# Antibody Fv design against Ig-like protein group 2

The target is Ig-like protein group 2 from Mucilaginibacter yixingensis.

Target sequence: MKVKRIYGILFLILMIGAFSCQKADLQSVLQSISFNDQTLNLKVGDTQTLKPVFTPDSFSTLPVVWSTGDESVVTVSQTGIIYATSPGTTWVSVKDKNSATKGKLVIVVTN

Starting Fv, numbered sequentially along each chain: VH: QVQLQESGPGLVKPSETLSLTCSISGVSVDDGGQSWIRQSPGKGLEWIGYIINSGYTDYNPSLKSRLTISVDTSKNQFSLKITSVTAADTAVYYCASQEENTNNAFVYWGQGTPVTVSS VL: EIVLTQSPATLSVSPGGRASLSCRASQSVSGSLSWYQQKPGQAPRLVIYGASRRATDISPRFSGSRSGTDFNLTISRMQSGDFAVYFCQQTNLFPYTFGQGTKLEIK

Computed backbone of the complex, before any changes:
């Protein structure tokens, strides 16, 4: 029983240490920016504030840069407010200002 | 320096699967949308399909039933599969990437890879 | 599907001359129209996007314009490197489509 108890304690310490190390690494690094849906359907003239999901959510106040694939279809402000300009399909992206991590949302605009 | 490079077999037998990979350097595969485009003397330039890092895909209706495009972010690559190929699939195949604020234009292109479907 | 019709099919221009290439869309593309240059054995190269915006490192001798669904590419003071095939493309709606090309050749 001494050996099994020692292995149990060592296993628990290793699992706690490994879990804590893994958790700390995941919490200290922005892993992704995403949106709950893959597409957003708008009518011309619609306006909407986009709400990206940061993983982990502790990064939700990071400075970001917003852009569009096609400004003739959808424009986006640096606060994430989109305006549907013309019919068409494009994407809007949100990027962490200080890394390559970004998320994208496809926007479909109809009359 | 952004570079795209197509790779895969240049000869494919009829009824088999055409499979190509695009390797990207200088930008992330997660930057903009990624497309496959082919060119043949009979049909000119033809857009095949599109993928974006959200997982959204769109395929040319003429190919949709035989077509798969996928992305491997860890390798900075995206791929094309066309099943049940015929001689009509003989073409030069390009991968191409979009940039932000370019009206969805294709800013970066691979050099192209010829694929022949023949017995 | 949006059809892009280019004209003429072939255009002959003397070096130093001016070329005007036409692309007509079968329906509105909002302005999401690009022009590509392709030389033999090479991939297409983006020249104009957004109907009228020059791509990076493209000479100001190239200009694009739009009137409704009619689009034009103009090349002034033609140089030897400008003789190529030119394609228009719409990227407003899936499926994306290309015009059939205009071959710009030396007169």
């Amino acid at each position: 029983m001494k050996v099994k108890r020692i292995y149990g304690i060592l296993f628990l310490i290793l699992m706690i240490g490994a879990f804590s190390c893994q958790k700390a690494d995941l919490q200290s690094v922005l892993q992704s920016i995403s949106f709950n849906d893959q597409t957003l359907n708008l009518k011309v003239g619609d306006t909407q504030t986009l709400k990206p999901v940061f993983t982990p959510d502790s990064f939700s106040t990071l400075p970001v840069v917003w852009s569009t694939g096609d400004e003739s279809v959808v424009t986006v402000s640096q606060t994430g407010i989109i305006y549907a300009t013309s019919p068409g399909t494009t994407w809007v992206s949100v990027k962490d200002k200080n890394s390559a991590t970004k998320g994208k949302l496809v926007i479909v605009v109809t009359n | 320096q952004v570079q795209l490079q197509e790779s895969g077999p240049g000869l494919v037998k009829p009824s088999e699967t055409l499979s190509l990979t695009c390797s990207i350097s200088g930008v992330s595969v997660d930057d903009g949308g990624q497309s496959w485009i082919r060119q043949s003397p009979g049909k000119g330039l033809e857009w095949i399909g599109y993928i974006i890092n959200s997982g959204y895909t769109d395929y040319n209706p003429s190919l949709k039933s035989r077509l798969t495009i996928s992305v491997d972010t860890s390798k900075n690559q995206f791929s094309l599969k066309i099943t049940s190929v015929t001689a009509a699939d003989t073409a030069v195949y390009y991968c191409a990437s979009q940039e932000e604020n370019t009206n969805n234009a294709f800013v970066y292109w691979g050099q192209g890879t010829p694929v022949t479907v023949s017995s | 599907e949006i059809v892009l019709t280019q004209s003429p099919a072939t255009l002959s221009v003397s070096p130093g001359g001016r070329a005007s290439l036409s692309c007509r869309a079968s329906q509105s593309v909002s302005g999401s129209l690009s022009w590509y240059q392709q030389k033999p054995g090479q991939a297409p190269r983006l020249v104009i996007y957004g109907a009228s915006r020059r791509a990076t490192d493209i000479s100001p001798r190239f200009s694009g314009s739009r009137s409704g669904t009619d689009f034009n590419l103009t090349i002034s003071r033609m140089q030897s490197g400008d003789f190529a095939v030119y394609f228009c493309q719409q990227t407003n709606l899936f499926p994306y489509t290309f015009g059939q090309g205009t071959k710009l050749e030396i007169k």

All structures and binding outcomes here were computed, and none was measured experimentally.

Mutant 1. Heavy-chain N104Y + light-chain R53L changed two polar contacts. N104, in CDR-H3, had paired backbones with target G69, packed against D70, and hydrogen-bonded to T90 and the T89 backbone. R53, in CDR-L2, had formed a salt bridge with target E71. Predicted binding was much weaker than for the starting baseline, and no reliable pose emerged. Tyrosine may have crowded the site, and leucine cannot form a salt bridge, but the effects could not be separated.

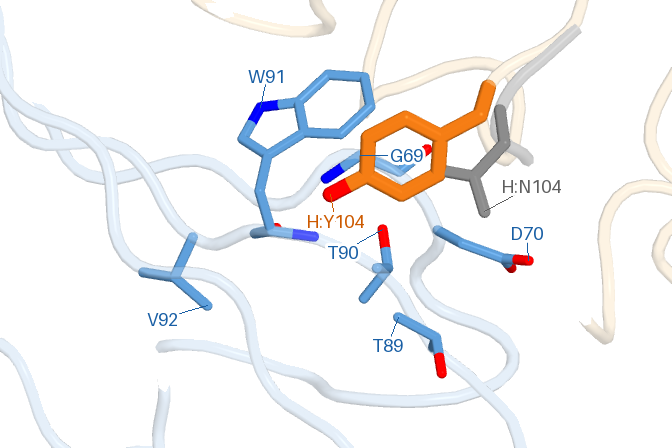
Heavy-chain N104Y overlaid on the baseline pose near target G69, D70, T89 and T90, with the old side chain gray, the new one orange and target residues blue. The close-ups each come from a single predicted structure, whose polar contacts are dashed; the description keeps to bonds found in a majority of the models.

Mutant 2. Heavy-chain Y56R replaced a CDR-H2 ring that lay against target T39 and V106. Predicted affinity fell sharply, and the binder could not be placed with confidence. A flexible, charged side chain is probably a poor substitute for a flat ring on this largely nonpolar patch.

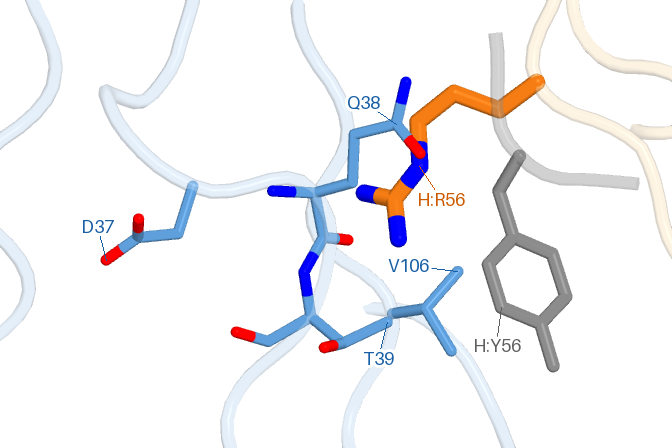
Heavy-chain Y56R overlaid on the baseline pose beside target Q38, T39 and V106.

Mutant 3. Heavy-chain I52P + N101G altered two loops. I52, in CDR-H2, had rested on target W91 and K104, while N101, in CDR-H3, had shared a backbone hydrogen bond with target T68. Predicted binding was far weaker, with no dependable pose. Proline restricts a backbone and glycine loosens it, so either could have disturbed its loop.

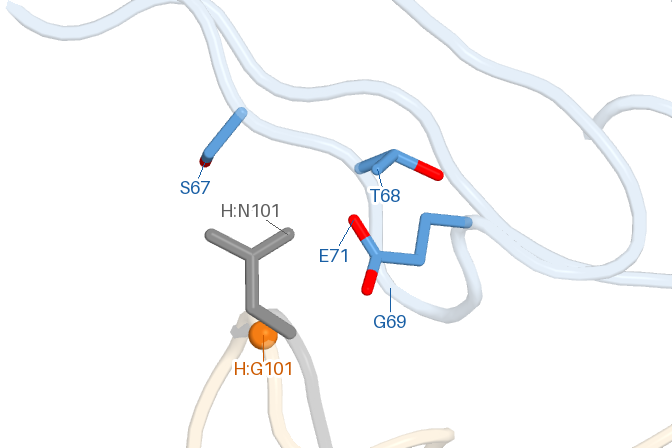
Heavy-chain N101G near target S67, T68 and G69.

Mutant 4. Heavy-chain G55N added a side chain where CDR-H2 only grazed target Q38. Predicted affinity was essentially unchanged, and the baseline was retained. N55 packed against Q38 and hydrogen-bonded to it, and heavy-chain D30 gained a salt bridge to target K104. Heavy-chain I52 traded target K104 for V106, heavy-chain Y56 traded T39 for T89, and light-chain S30 lost its bond to the target P87 backbone. The gains and losses apparently cancelled.

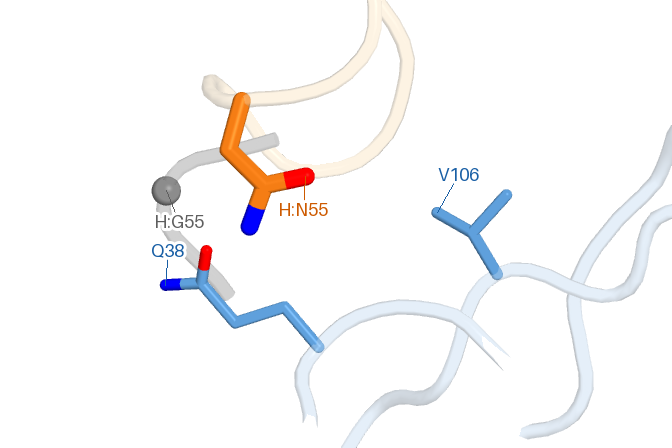
Heavy-chain G55N with target Q38 and V106.

Mutant 5. Heavy-chain G32D + Y56F changed a CDR-H1 glycine that barely reached target W91 and K104, and removed the hydroxyl from the ring covering target T39 and V106. Predicted affinity was much lower. D32 formed a salt bridge with K104, and F56 kept only V106. Heavy-chain D31 gained a backbone bond to K104 but lost its salt bridge to target K102, while heavy-chain D30 and I52 both lost K104. The new charge may have disrupted the contacts around that lysine, although Y56F could also have been responsible.

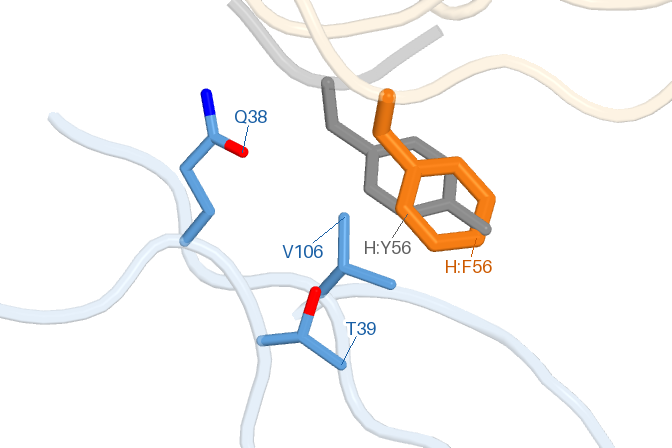
Heavy-chain Y56F beside target Q38, T39 and V106.

Mutant 6. In heavy-chain N53I + light-chain S32H, the CDR-H2 asparagine had only brushed target K102 and K104, while the CDR-L1 serine had hydrogen-bonded to target D70 and S72. The pair made predicted binding much weaker and left the pose uncertain. Histidine may have been too large for the serine's place, or isoleucine ill suited to the nearby lysines.

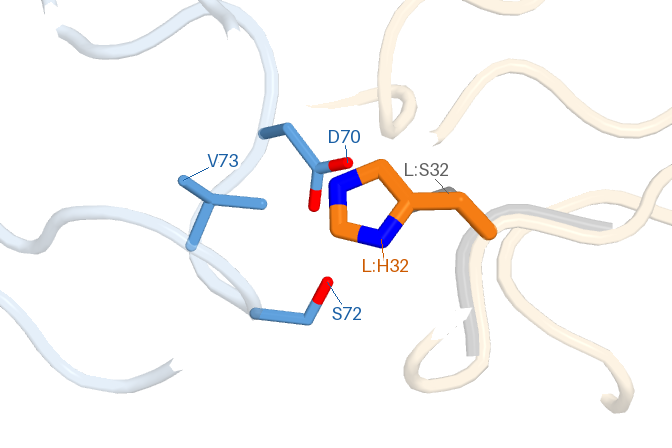
Light-chain S32H overlaid on the baseline pose near target D70, S72 and V73.

Mutant 7. Heavy-chain N104G + light-chain R53F removed the side chain that engaged target D70, T89 and T90, and replaced the salt-bridge partner of target E71 with a ring. Predicted affinity dropped steeply, and no trustworthy pose was found. Neither replacement can reproduce the original side-chain hydrogen bonds, a plausible cause that could not be assigned to one position.

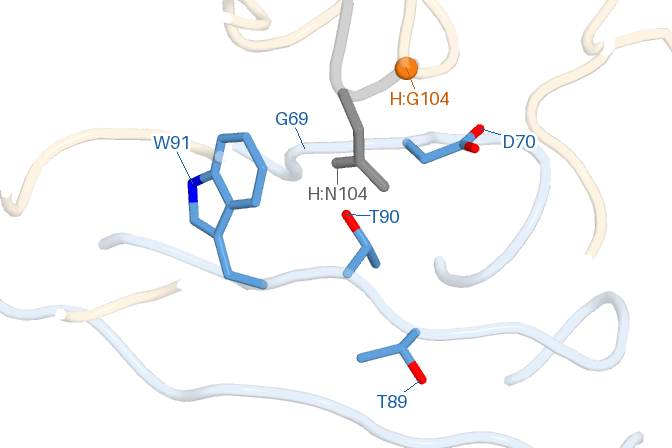
Heavy-chain N104G among target G69, D70, T89 and T90.

Mutant 8. Light-chain S32R lengthened and charged the residue that bonded to target D70 and S72. Predicted binding was far weaker, without a credible pose. Arginine would seem to complement the acidic D70 and E71, but probably could not fit where serine had made close contacts.

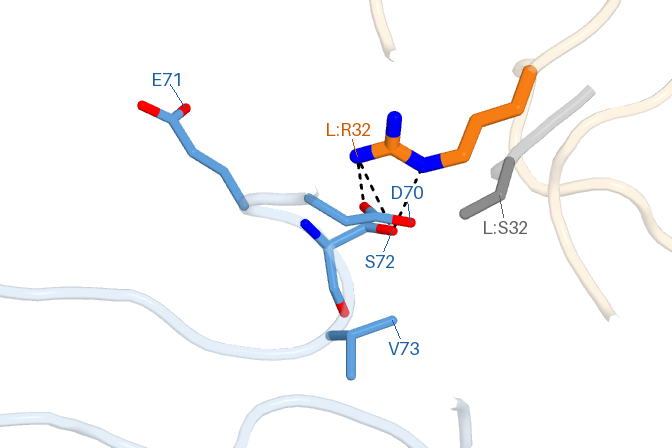
Light-chain S32R beside target D70, E71 and S72.

Mutant 9. Heavy-chain D31E + N53W + G55D combined three mutations. D31, in CDR-H1, had formed a salt bridge with target K102. N53 had lightly touched target K102 and K104, and G55 had skimmed Q38. Predicted affinity was much lower, and the pose was unresolved. Added bulk or charge may have been responsible, but no contacts were available to distinguish the three mutations.

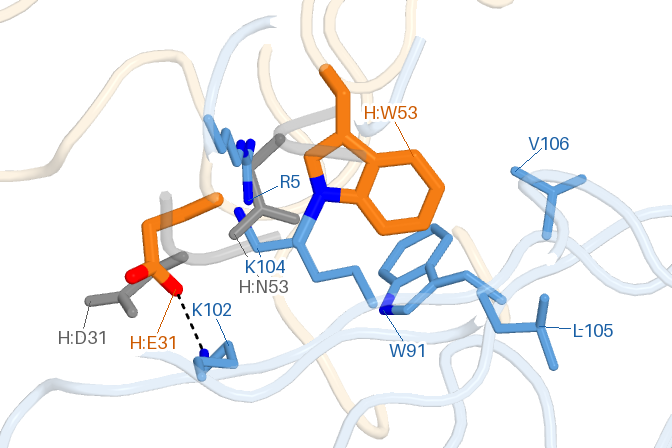
Heavy-chain N53W and D31E near target W91, K102, K104 and V106.

Mutant 10. Light-chain S32D + L93F changed the serine bonded to target D70 and S72 and a CDR-L3 leucine that lay on target G88. Predicted binding weakened greatly, with no reliable placement. Aspartate could have been repelled by D70, and phenylalanine could have fitted poorly over G88.

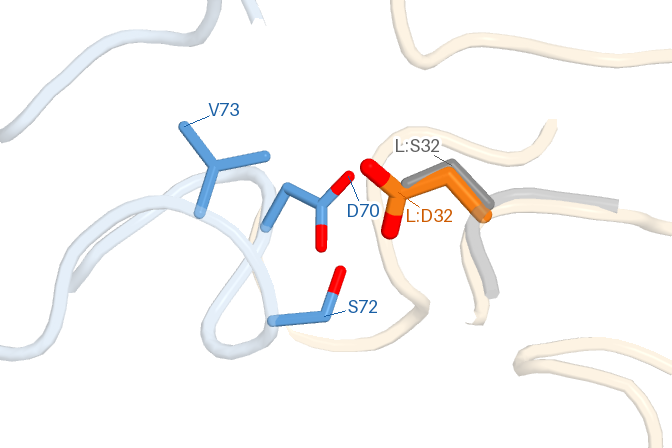
Light-chain S32D overlaid on the baseline pose beside target D70, S72 and V73.

Mutant 11. Light-chain N92R replaced a CDR-L3 residue that hydrogen-bonded to the target P87 backbone and paired backbones with T89. Predicted affinity was far lower. R92 kept both bonds and added a salt bridge to target D70, hydrogen bonds to S72 and S86, and packing against V73 and G88. However, light-chain S30 lost target P87, light-chain S32 lost S72, and light-chain R53 lost E71. Accommodating the arginine may have cost its neighbors more than its own contacts were worth.

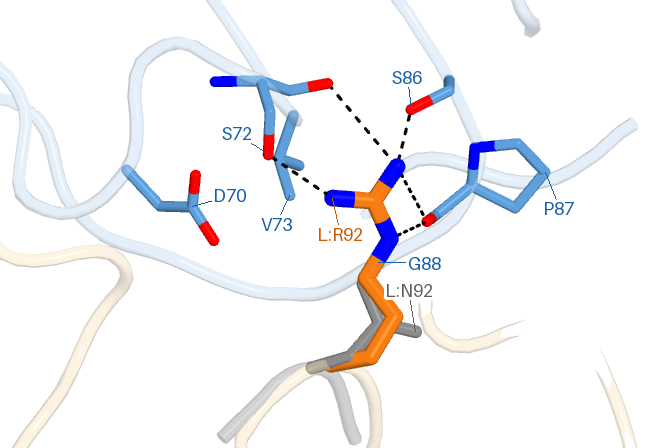
Light-chain N92R among target D70, S72, V73, S86, P87 and G88.

Mutant 12. Heavy-chain N104Y was tested alone, replacing the asparagine that linked target G69, D70, T89 and T90. Predicted binding was much weaker, and no confident pose was obtained. This mutation was therefore enough to account for mutant 1, leaving the effect of light-chain R53L unknown. The site probably needs a compact amide, which neither tyrosine nor glycine supplies.

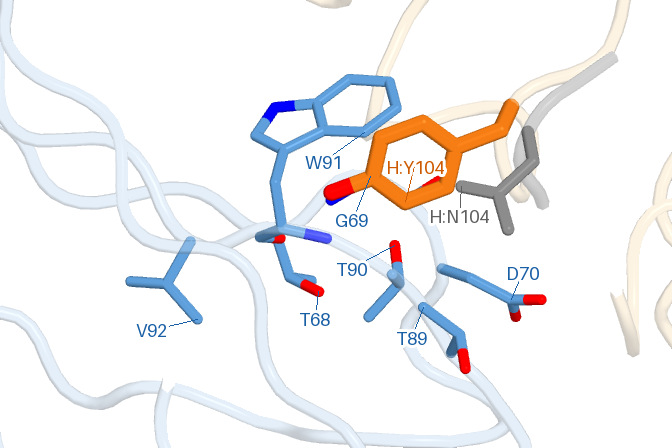
Heavy-chain N104Y overlaid on the baseline pose among target G69, D70, T89, T90 and W91.

Mutant 13. Light-chain S32D alone put a carboxylate in place of the hydroxyl bonded to target D70 and S72. Predicted affinity was far lower and the pose uncertain, so mutant 10 could be explained without light-chain L93F. Since both arginine and aspartate were costly on their own, this position appeared to need a small, neutral side chain.

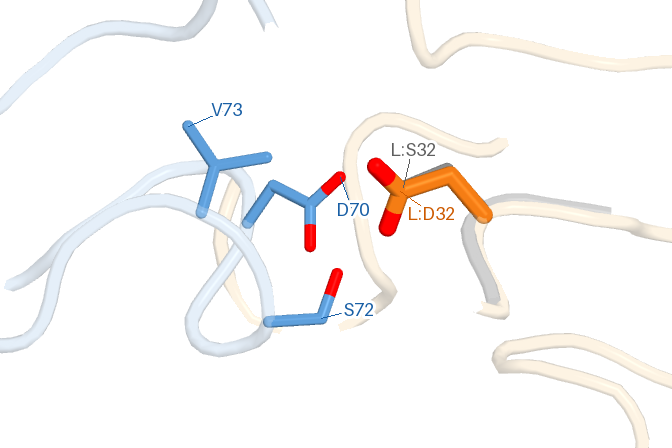
Light-chain S32D overlaid on the baseline pose near target D70, S72 and V73.

Mutant 14. Heavy-chain D31N neutralized the CDR-H1 residue that formed a salt bridge with target K102. Predicted affinity was higher, and this mutant became the baseline. N31 made only slight contact with target K102 and K104, so its own contacts did not explain the gain. In the new baseline, heavy-chain E100 paired with K102 instead of K104. Removing a competing negative charge may have allowed a better arrangement around the lysines.

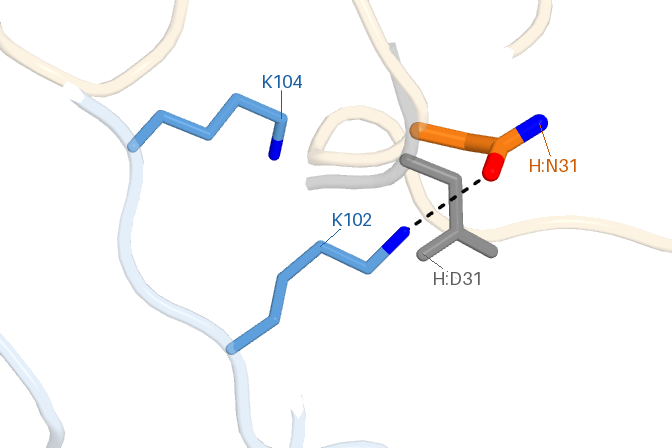
Heavy-chain D31N beside target K102 and K104.

Mutant 15. Heavy-chain D30Q, added to the D31N baseline, changed the neighboring residue, whose backbone hydrogen-bonded to target K104. Predicted binding was much weaker. Q30 preserved that bond, and light-chain S30 gained a backbone bond to target S72, but heavy-chain E100 and N104 lost their packing on target W91 and D70, respectively. These distant changes offered no clear explanation. The loop may have needed its remaining negative charge near the target lysines, or the shorter side chain.

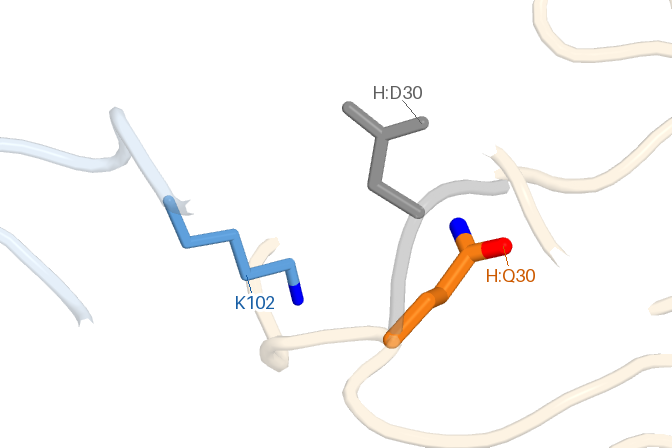
Heavy-chain D30Q with target K102, showing the earlier binder overlaid on the mutant's pose.

Mutant 16. Heavy-chain E100D + light-chain G31R shortened a CDR-H3 acid and enlarged a CDR-L1 glycine. E100 had packed on target S67 and W91, hydrogen-bonded to W91 and S93, and formed a salt bridge with K102. G31 had barely met target S72. Predicted binding was stronger, and both mutations joined the baseline. D100 kept everything except the W91 packing, and R31 lay against S72. Light-chain S30 gained bonds to the side chain and backbone of target S72, and heavy-chain N31 gained a backbone bond to K102, while heavy-chain N104 lost its packing on D70. A shorter acid and a positive charge near the target's acidic loop could each have helped, but neither was tested alone.

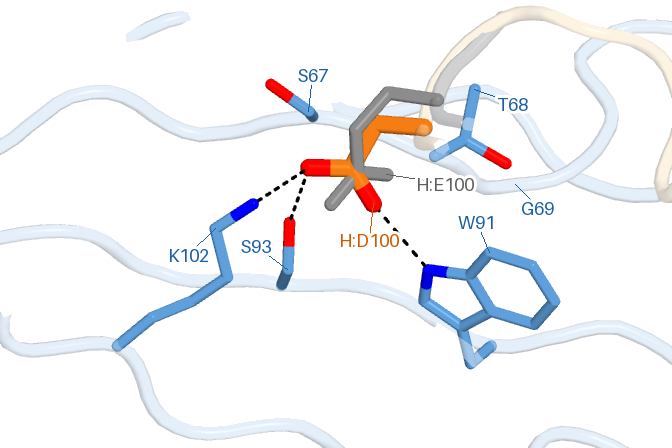
Heavy-chain E100D with target S67, W91, S93 and K102.

Mutant 17. Heavy-chain V29I + Y50W + light-chain N92Q enlarged three side chains. V29, in CDR-H1, had no steady target contact, and Y50, in CDR-H2, only grazed target W91. N92 had bonded to the target backbone at P87 and T89. Predicted affinity rose, and all three were carried forward. I29 still made no steady contact, W50 packed against target T89 and W91, and Q92 bonded to the S72 and P87 backbones, giving up T89. Heavy-chain N104 regained its packing on target D70, light-chain L93 packed on P87, and light-chain R31 gained a backbone bond to S72. Heavy-chain S54 lost its bond to target Q38, and light-chain S30 and S32 each lost one to S72. The larger ring may have filled spare room, and glutamine may have extended its reach without arginine's bulk and charge, but the credit belonged to the set.

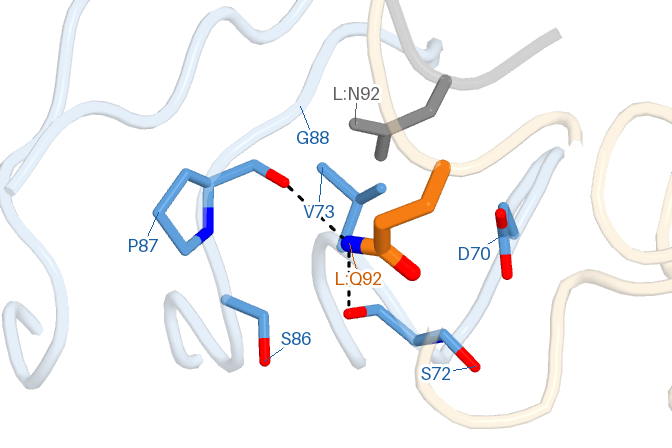
Light-chain N92Q near target D70, S72, P87 and G88.

Mutant 18. Heavy-chain D100Y + light-chain S32D replaced the acid that engaged target S67, W91, S93 and K102, and the serine still bonded to target D70. Predicted binding was far weaker than the baseline's, with no dependable pose. Tyrosine cannot form the K102 salt bridge, but S32D had already been very costly alone, so the effect of D100Y remained uncertain.

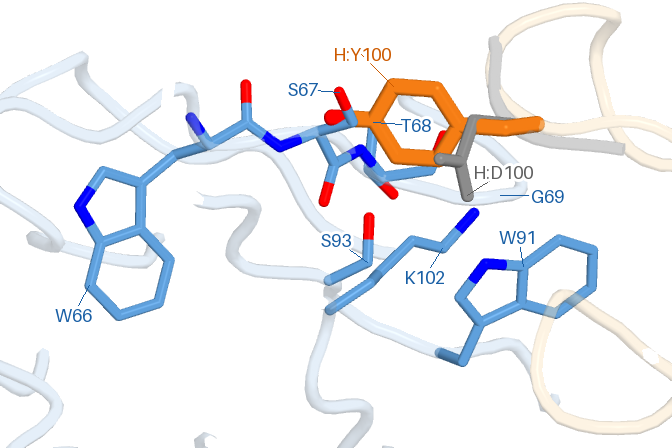
Heavy-chain D100Y overlaid on the baseline pose near target S67, W91, S93 and K102.

The best design was mutant 17, carrying heavy-chain V29I + D31N + Y50W + E100D and light-chain G31R + N92Q. Its predicted affinity was much higher than that of the starting Fv, and its interface was modelled with confidence.

Final sequence: VH: QVQLQESGPGLVKPSETLSLTCSISGVSIDNGGQSWIRQSPGKGLEWIGWIINSGYTDYNPSLKSRLTISVDTSKNQFSLKITSVTAADTAVYYCASQEDNTNNAFVYWGQGTPVTVSS VL: EIVLTQSPATLSVSPGGRASLSCRASQSVSRSLSWYQQKPGQAPRLVIYGASRRATDISPRFSGSRSGTDFNLTISRMQSGDFAVYFCQQTQLFPYTFGQGTKLEIK

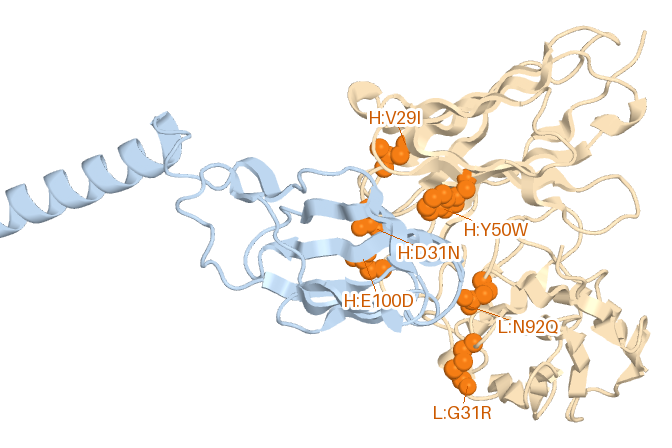
The final complex, with the target pale blue, the binder pale orange and side chains that differ from the start shown as orange spheres.

The predictions favor a close polar fit along target T68 to S72. Heavy-chain N101, N103 and N104 paired backbones with target T68 and G69, and asparagine at heavy-chain 104 also reached T89 and T90. Small, neutral serine was preferred at light-chain 32, facing target D70. Light-chain R53 paired with target E71, although its importance was never isolated. Arginine at light-chain 31 and glutamine at light-chain 92, both touching target S72, came with improved combinations.

On the target's strands, the predictions favor aromatic and nonpolar cover: heavy-chain W50 over target T89 and W91, heavy-chain I52 over W91, K104 and V106, and heavy-chain Y56 over T39, V106 and V108. Near target K102 and K104, they favor aspartate at heavy-chain 30 and 100, with neutral asparagine at heavy-chain 31.

The predictions argue against tyrosine at heavy-chain 104, glutamine at heavy-chain 30, either charge at light-chain 32, and arginine at heavy-chain 56 or light-chain 92. They also discourage adding salt bridges at the expense of neighboring contacts, since the only single mutation that raised predicted affinity removed a charge.